# Designing a nanobody against the TpbB GGDEF domain

The target is the GGDEF domain of TpbB, a diguanylate cyclase from Pseudomonas aeruginosa.

Target sequence: EQLAVLFIDSDRFKEINDRLGHAAGDTVLVNIAMRIRGQLRESDLVARLGGDEFAVLLAPLASGADALRIADNIIASMQAPIRLSDGSTVSTSLTIGIALYPEHADTPAALLHDADMAMYIAKRQARGSRRLAELND

Starting nanobody sequence: QVQLVESGGGVVQPGRSLRLSCAASGFDLSEYVMGWYRQAPGKQRELVAYIINLVGVIRYADSVKGRFTISRDNSKNTMYLQMNSLKPEDTAVYYCARILYRRRTGDYWGQGTQVTVSS

Predicted starting complex, target first:
């Protein structure tokens, strides 16, 4: 039975806080959480790992292609700007790393680590994208 | 408002057990990384254990592996630390925390509960 772990980071969140204040940043985080959850099934889980970082567990999965499709849907949901309380809007994007059970790792800690590394690589190479973990570079 | 309240500390003899509780309010603890830290007199606060509920990750400090067990009860929004085979070296103030995964430090802390292991 397959599952996937997604590690999700918001691009430019510090800039939003610095430019628009922490209240705007909080609104952005609430919006991001709602958009992530809106792309998930009832069986899927989401957790916040820190300020602007999230983890998602997709279970059960029929295939790794489903994980990629869900990640793409999450990324696409960020195309719509976020409306702030003063009526202004802000745009941001998400970068996602993906690790598949059992393809990439067979323990929860290793899956989370692999998804984190994939996200880190994606953030350096192509912010606003998703990347599968790799066994060998 | 986020609050974490520890309870269950006390004075016990070596080899005995205690169970600490951490009641959370203002957020759903199952959606966050949660853990226990401790601070002995004159020492820095150190991580004892943490749990990432979503993926079932649990980690323990080497000094407590096999003796301590972290767990949770989502219906009560409460985290626990079962401490077995207590040693004098376990004497410390124990804190529960909501943990920032990448920084390995807490963004919200309880007030702490004293555990003293002495003959």
């Amino acid at each position: 039975e397959q599952l996937a772990v997604l590690f999700i980071d918001s691009d430019r969140f510090k800039e939003i806080n610095d430019r628009l204040g922490h209240a705007a940043g909080d609104t952005v985080l609430v919006n991001i959480a709602m958009r992530i959850r809106g792309q998930l099934r009832e069986s899927d889980l989401v957790a916040r790992l820190g300020g602007d970082e999230f983890a998602v567990l997709l279970a059960p999965l029929a295939s790794g292609a489903d994980a990629l499709r869900i990640a793409d849907n999450i990324i696409a949901s960020m195309q719509a700007p976020i409306r702030l309380s003063d009526g202004s809007t802000v745009s941001t994007s998400l970068t996602i790393g993906i690790a598949l059970y059992p393809e990439h790792a067979d323990t929860p800690a290793a899956l989370l680590h692999d998804a984190d590394m994939a996200m880190y690589i994606a953030k350096r190479q192509a912010r606003g994208s998703r990347r599968l973990a790799e066994l060998n570079d | 408002q986020v609050q974490l309240v520890e309870s269950g500390g006390g004075v016990v003899q070596p080899g005995r057990s205690l169970r600490l509780s951490c009641a959370a309010s203002g957020f759903d603890l199952s959606e966050y990384v949660m853990g226990w830290y401790r601070q002995a007199p004159g020492k820095q606060r150190e991580l004892v254990a943490y749990i990432i509920n979503l993926v079932g990750v649990i980690r323990y400090a080497d000094s407590v592996k096999g003796r301590f067990t972290i767990s949770r009860d989502n219906s009560k929004n409460t985290m626990y630390l079962q401490m077995n085979s207590l040693k004098p070296e376990d004497t410390a103030v124990y804190y529960c925390a909501r943990i920032l995964y990448r920084r390995r430090t807490g963004d919200y802390w309880g007030q702490g509960t004293q555990v003293t292991v002495s003959s």

The site spans target strands carrying Phe7, Leu45 through Gly50, Glu53 and Ala55 through Leu57, and helices carrying Arg37, Pro108, Ala109, Leu112, Asp116 and Met119.

All structures and binding outcomes here come from computation, not measurement. Numbering runs sequentially along each chain rather than by an antibody scheme. Each trial edits the incumbent, the best nanobody so far.

## 1. Leucine 54 to tryptophan

Does leucine 54 to tryptophan make the binder less effective? Yes, it is predicted to be less effective.

Leu54 in CDR2 nestles against target Leu45, Val46, Ala47, Ala55, Val56 and Leu57. With tryptophan, no reliable pose emerges, suggesting that this hydrophobic patch cannot fit the larger ring. Leucine stays.

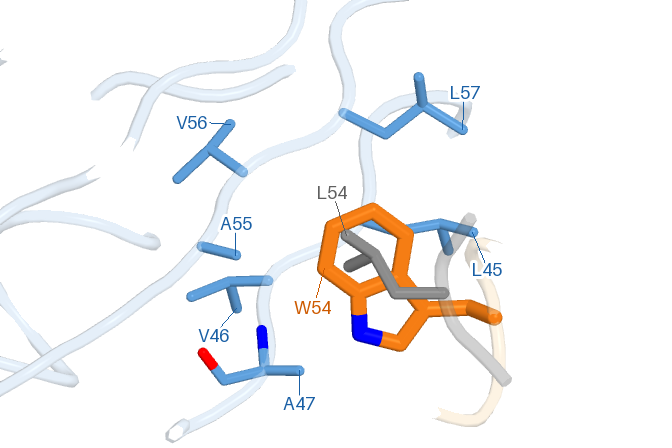
Leucine 54 to tryptophan, with the old side chain gray, the new one orange, and target residues including Leu45, Ala47 and Leu57 blue. Dashes in these pictures mark polar contacts in a single prediction; a bond that most other predictions lack is treated as absent in the text.

## 2. Tyrosine 32 to tryptophan

Does tyrosine 32 to tryptophan reduce binding? No, predicted binding roughly holds.

Tyr32 in CDR1 lies against target Arg48, and tryptophan keeps that contact while reaching target Gly50. Binder Arg102 gains packing against target Asp116 and Met119 but loses its salt bridge to Glu53, and binder Glu31 loses its bridge to target Arg37. The gains and losses may cancel. The incumbent keeps tyrosine.

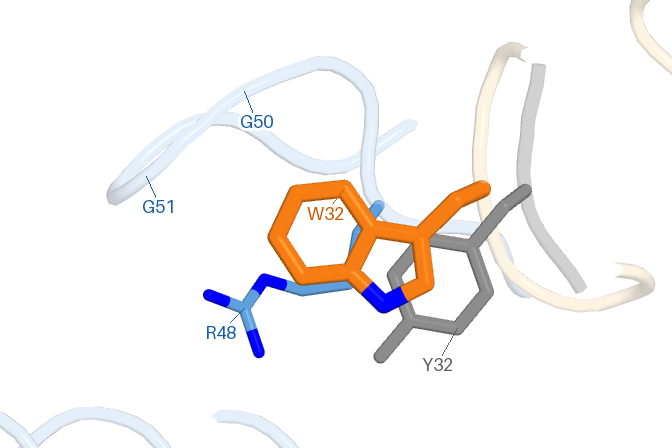
Tyrosine 32 to tryptophan, with target Arg48, Gly50 and Gly51.

## 3. Tyrosine 32 to leucine

Is the tyrosine 32 to leucine variant a better, worse or equivalent binder? A worse one, by prediction.

Tyrosine rests on target Arg48, whereas the leucine variant cannot be placed with confidence. Since tryptophan is tolerated, a flat aromatic face beside the arginine probably matters more than hydrophobicity alone. The edit is dropped.

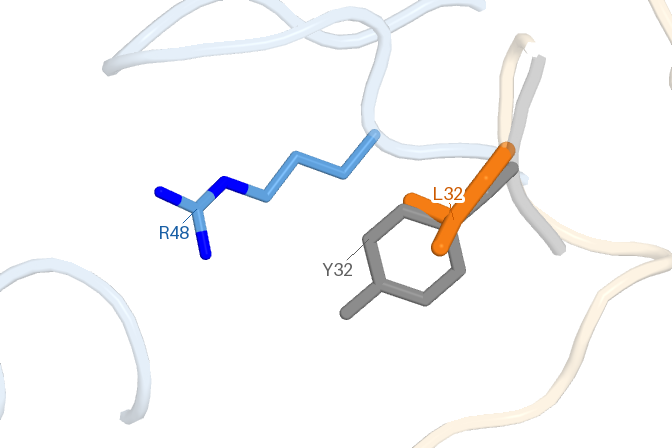
Tyrosine 32 to leucine, with target Arg48.

## 4. Valine 33 to proline

Is valine 33 to proline predicted to improve on the incumbent? No, it is a large step backward.

Val33 in CDR1 contacts target Leu49, and the proline variant has no dependable pose. Proline restricts the backbone and removes an amide hydrogen, which may distort the segment carrying binder Glu31 and Tyr32. Valine remains.

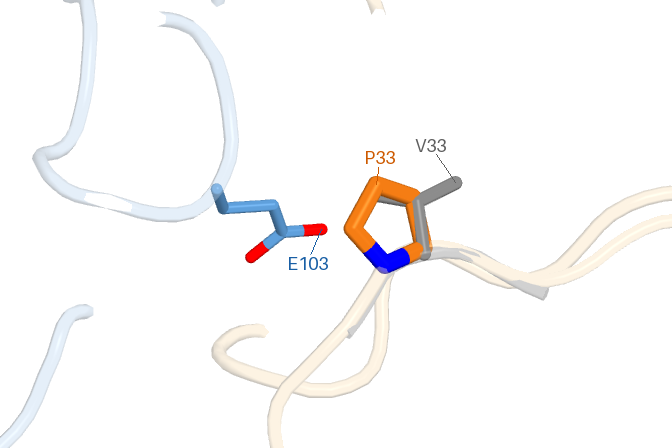
Valine 33 to proline, with the old binder laid onto the new pose and target Glu103 drawn.

## 5. Arginine 104 to glycine

Does arginine 104 to glycine undermine what the incumbent does well? No, it keeps pace in the predictions.

Neither residue at this CDR3 position touches the target steadily, which may explain the tolerance. Target Leu112 trades contact with binder Tyr101 for Ile52, and binder Arg98 comes near the similarly charged target Arg48. The edit is not carried forward.

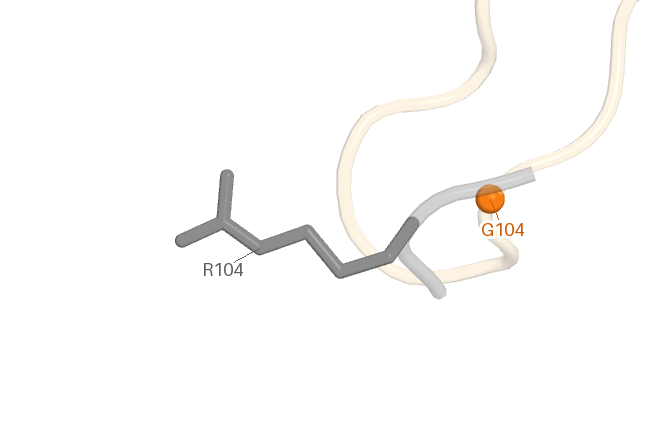
Arginine 104 to glycine, with no target residue near enough to draw.

## 6. Leucine 100 to glutamate

What does leucine 100 to glutamate do to target engagement? It is predicted to strengthen it.

Leu100 in CDR3 sits against target Gly50, while glutamate only grazes Leu49, Gly50 and Gly51. Binder Arg102 also loses its packing against target Glu53. These contacts do not explain the gain, though a negative charge might suit the neighborhood of target Arg48. This variant becomes the incumbent.

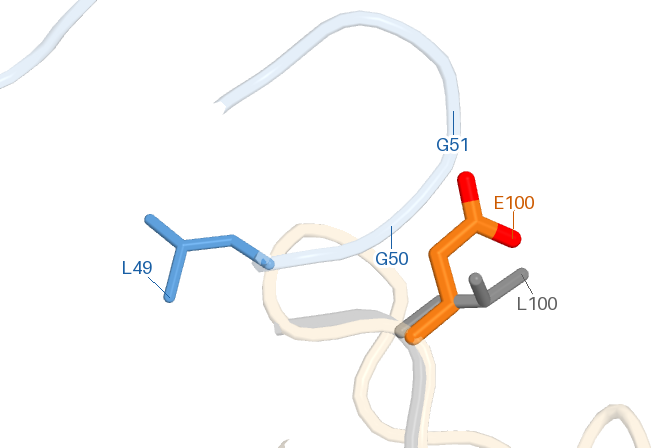
Leucine 100 to glutamate, with target Leu49, Gly50 and Gly51.

## 7. Valine 55 to asparagine

Does valine 55 to asparagine make the binder less effective? No, it is modelled as more effective.

In the incumbent, Val55 of CDR2 leans on target Leu57, and asparagine does likewise. Binder Arg102 regains its packing against target Glu53, while binder Leu54 loses target Val46. A polar amide may suit a partly exposed position, or favor the loop's turn, but the contacts do not settle this. Asn55 is carried forward with Glu100.

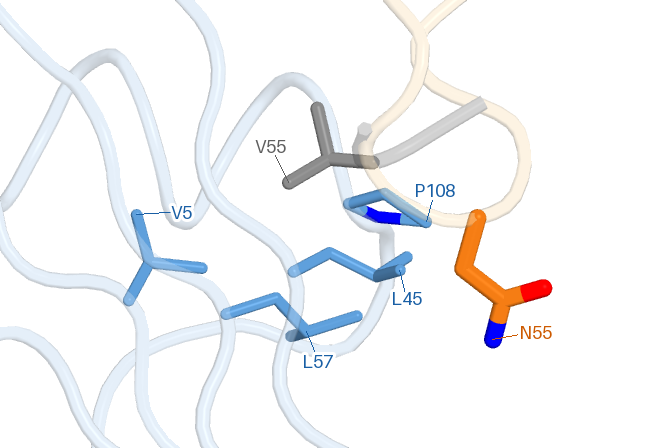
Valine 55 to asparagine, with target Val5, Leu45, Leu57 and Pro108.

## 8. Isoleucine 99 to valine

Does isoleucine 99 to valine reduce binding? No, it increases predicted binding.

Both residues at this CDR3 position merely brush target Leu49, so the contacts offer no explanation. Valine keeps the branched shape with one carbon fewer, which might let the loop settle more comfortably. Val99 joins Asn55 and Glu100 in the incumbent.

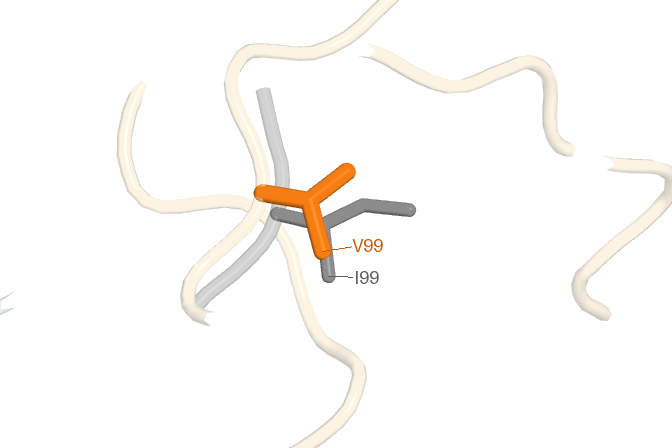
Isoleucine 99 to valine, with no target residue close enough to show.

## 9. Valine 99 to tryptophan

Does valine 99 to tryptophan give a better, worse or equivalent binder? A far worse one, as computed.

Valine makes only glancing contact with target Leu49, yet tryptophan leaves the complex without a trustworthy pose. Valine leads isoleucine, and tryptophan fares badly, which suggests that bulk here disturbs CDR3. Valine is retained.

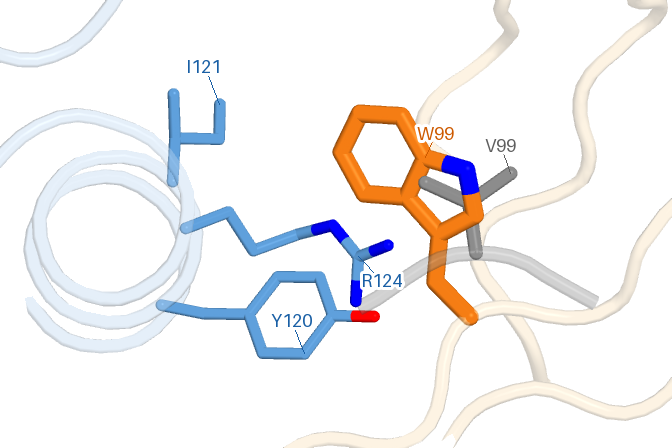
Valine 99 to tryptophan, with the old binder overlaid on the new pose and target Tyr120, Ile121 and Arg124 drawn.

## 10. Tyrosine 32 to glutamate

Is tyrosine 32 to glutamate predicted to improve on the incumbent? No, it is a major setback.

An acid could in principle pair with target Arg48, which tyrosine touches, but no convincing pose results. Like leucine, glutamate lacks the ring that tyrosine and tryptophan share, supporting an aromatic preference here. Tyrosine stays.

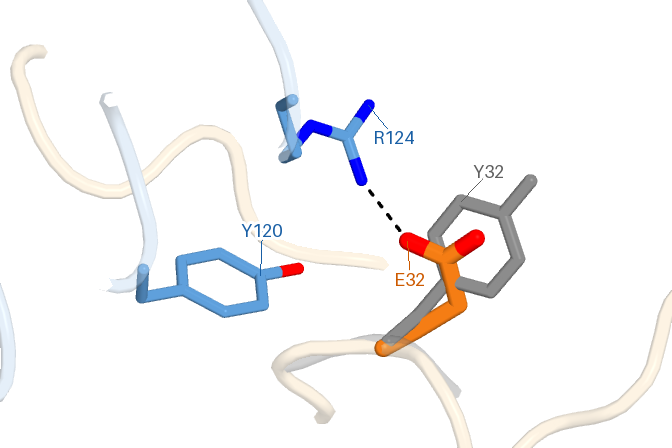
Tyrosine 32 to glutamate, with the old binder superimposed on the new pose and target Tyr120 and Arg124 drawn.

## 11. Glutamate 100 to leucine

Does glutamate 100 to leucine undermine what the incumbent does well? Yes, it undermines predicted binding.

Glu100 now rests against target Gly50, as does the restored leucine. Binder Leu54 exchanges target Val56 for Leu112, binder Arg102 gains target Phe7, and binder Glu31 loses its salt bridge to target Arg37. That bridge also disappears in trial 2 without a net penalty, so it is an uncertain explanation. The result agrees with trial 6, and glutamate is kept.

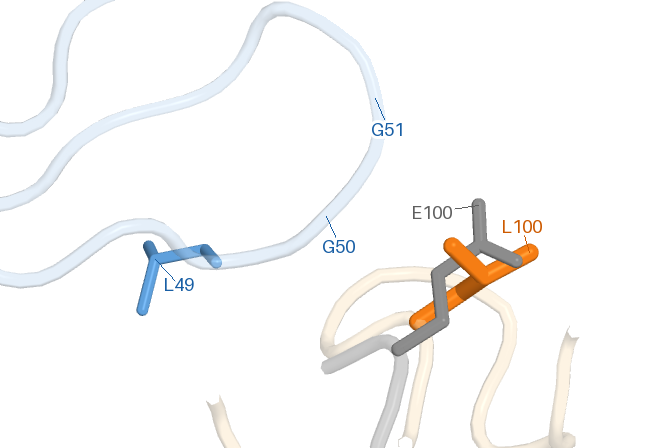
Glutamate 100 to leucine, with target Leu49, Gly50 and Gly51.

## 12. Glutamate 100 to histidine

What follows from glutamate 100 to histidine for target engagement? Engagement is expected to weaken.

Histidine preserves the contact with target Gly50 and adds a hydrogen bond to its backbone. Binder Arg102 picks up target Phe7, while binder Leu54 loses target Ala47. The extra hydrogen bond apparently fails to offset what is given up, perhaps the negative charge. The incumbent stands.

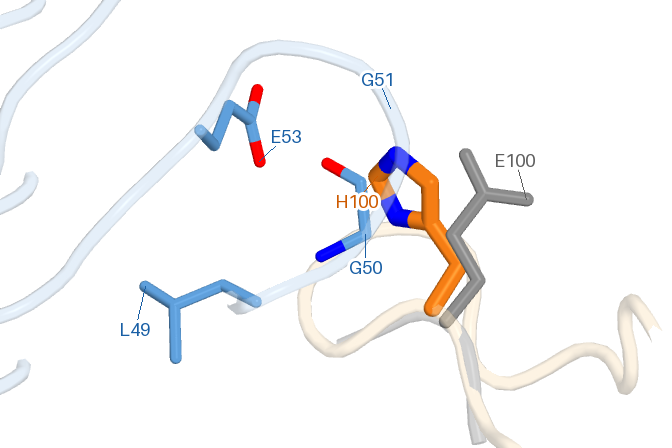
Glutamate 100 to histidine, with target Leu49, Gly50, Gly51 and Glu53.

## 13. Glutamate 100 to aspartate

Does glutamate 100 to aspartate make the binder less effective? Probably so, though the prediction leaves some doubt.

Aspartate keeps the charge but only skims target Leu49, Gly50 and Gly51, where glutamate sits against Gly50. The salt bridge from binder Glu31 to target Arg37 is also lost. Length may therefore matter alongside charge. Glutamate remains.

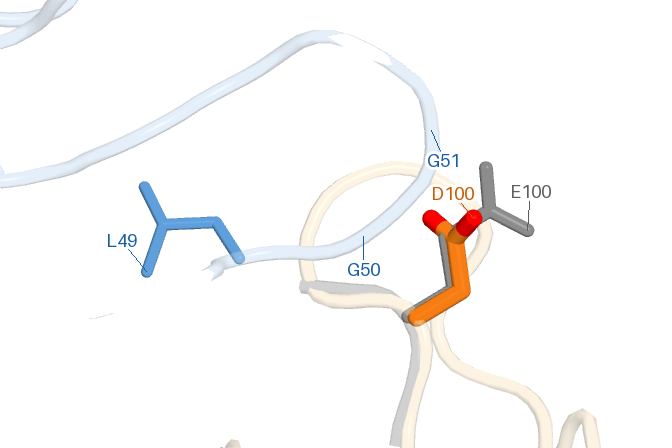
Glutamate 100 to aspartate, with target Leu49, Gly50 and Gly51.

## 14. Glycine 56 to methionine

Does glycine 56 to methionine reduce binding? Yes, it reduces predicted binding.

Gly56 in CDR2 lightly touches target Pro108. Methionine finds no lasting target contact, and binder Leu54 loses target Ala47. Glycine's backbone freedom may help the loop seat Leu54, so losing it could cost packing nearby. The edit is set aside.

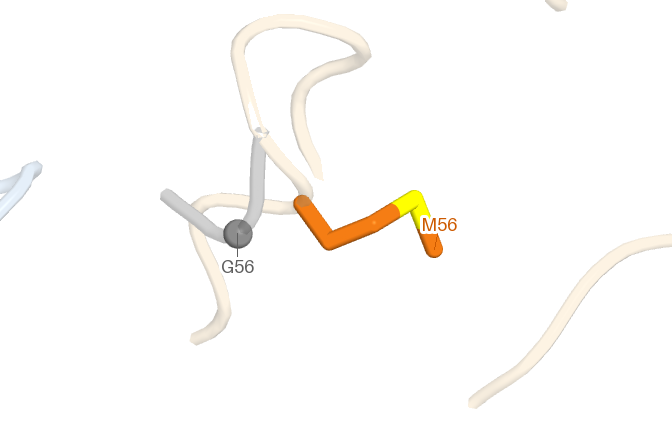
Glycine 56 to methionine, with no target residue within drawing range.

## The final design

The overall best is the incumbent from trial 8, combining valine 55 to asparagine, isoleucine 99 to valine and leucine 100 to glutamate. It is predicted to bind far better than the starting nanobody, with moderate confidence in its modelled interface.

Final sequence: QVQLVESGGGVVQPGRSLRLSCAASGFDLSEYVMGWYRQAPGKQRELVAYIINLNGVIRYADSVKGRFTISRDNSKNTMYLQMNSLKPEDTAVYYCARVEYRRRTGDYWGQGTQVTVSS

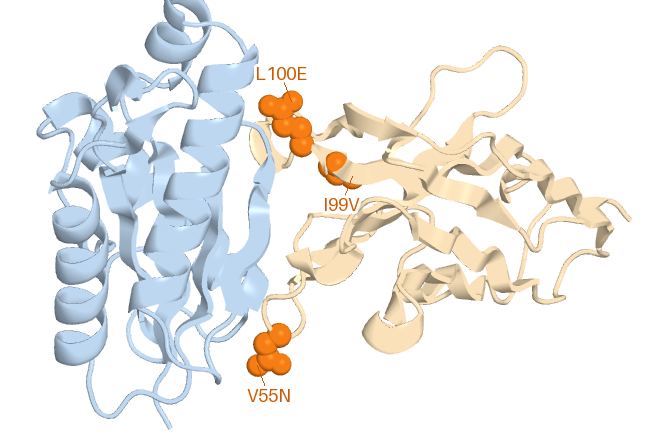
The whole final complex, with the target pale blue, the binder pale orange and side chains that differ from the start as orange spheres.

## What this target wants

The predictions favor an interface shared among all three binder loops. In CDR1, Glu31 forms a salt bridge with target Arg37 and a backbone hydrogen bond with Arg48, while position 32 offers that same Arg48 an aromatic ring. Binder Val33 and Ile52 provide nonpolar contact with target Leu49. In CDR2, Leu54 covers the hydrophobic strand patch, Asn55 meets target Leu57, and binder Val57 meets target Pro108 and Ala109.

In CDR3, the predictions favor a compact valine at 99 and glutamate at 100, beside target Gly50. Binder Tyr101 lies against target Phe7, Leu49 and Leu112 and makes a backbone hydrogen bond with Leu49, while the positive binder Arg102 pairs with target Glu53 and Asp116. Binder positions 31, 52, 57, 101 and 102 are never edited, so their roles rest on modelled contacts alone.

The predictions disfavor tryptophan at binder position 54 or 99, loss of the ring at 32, proline at 33, methionine at 56, and leucine, histidine or probably aspartate at 100.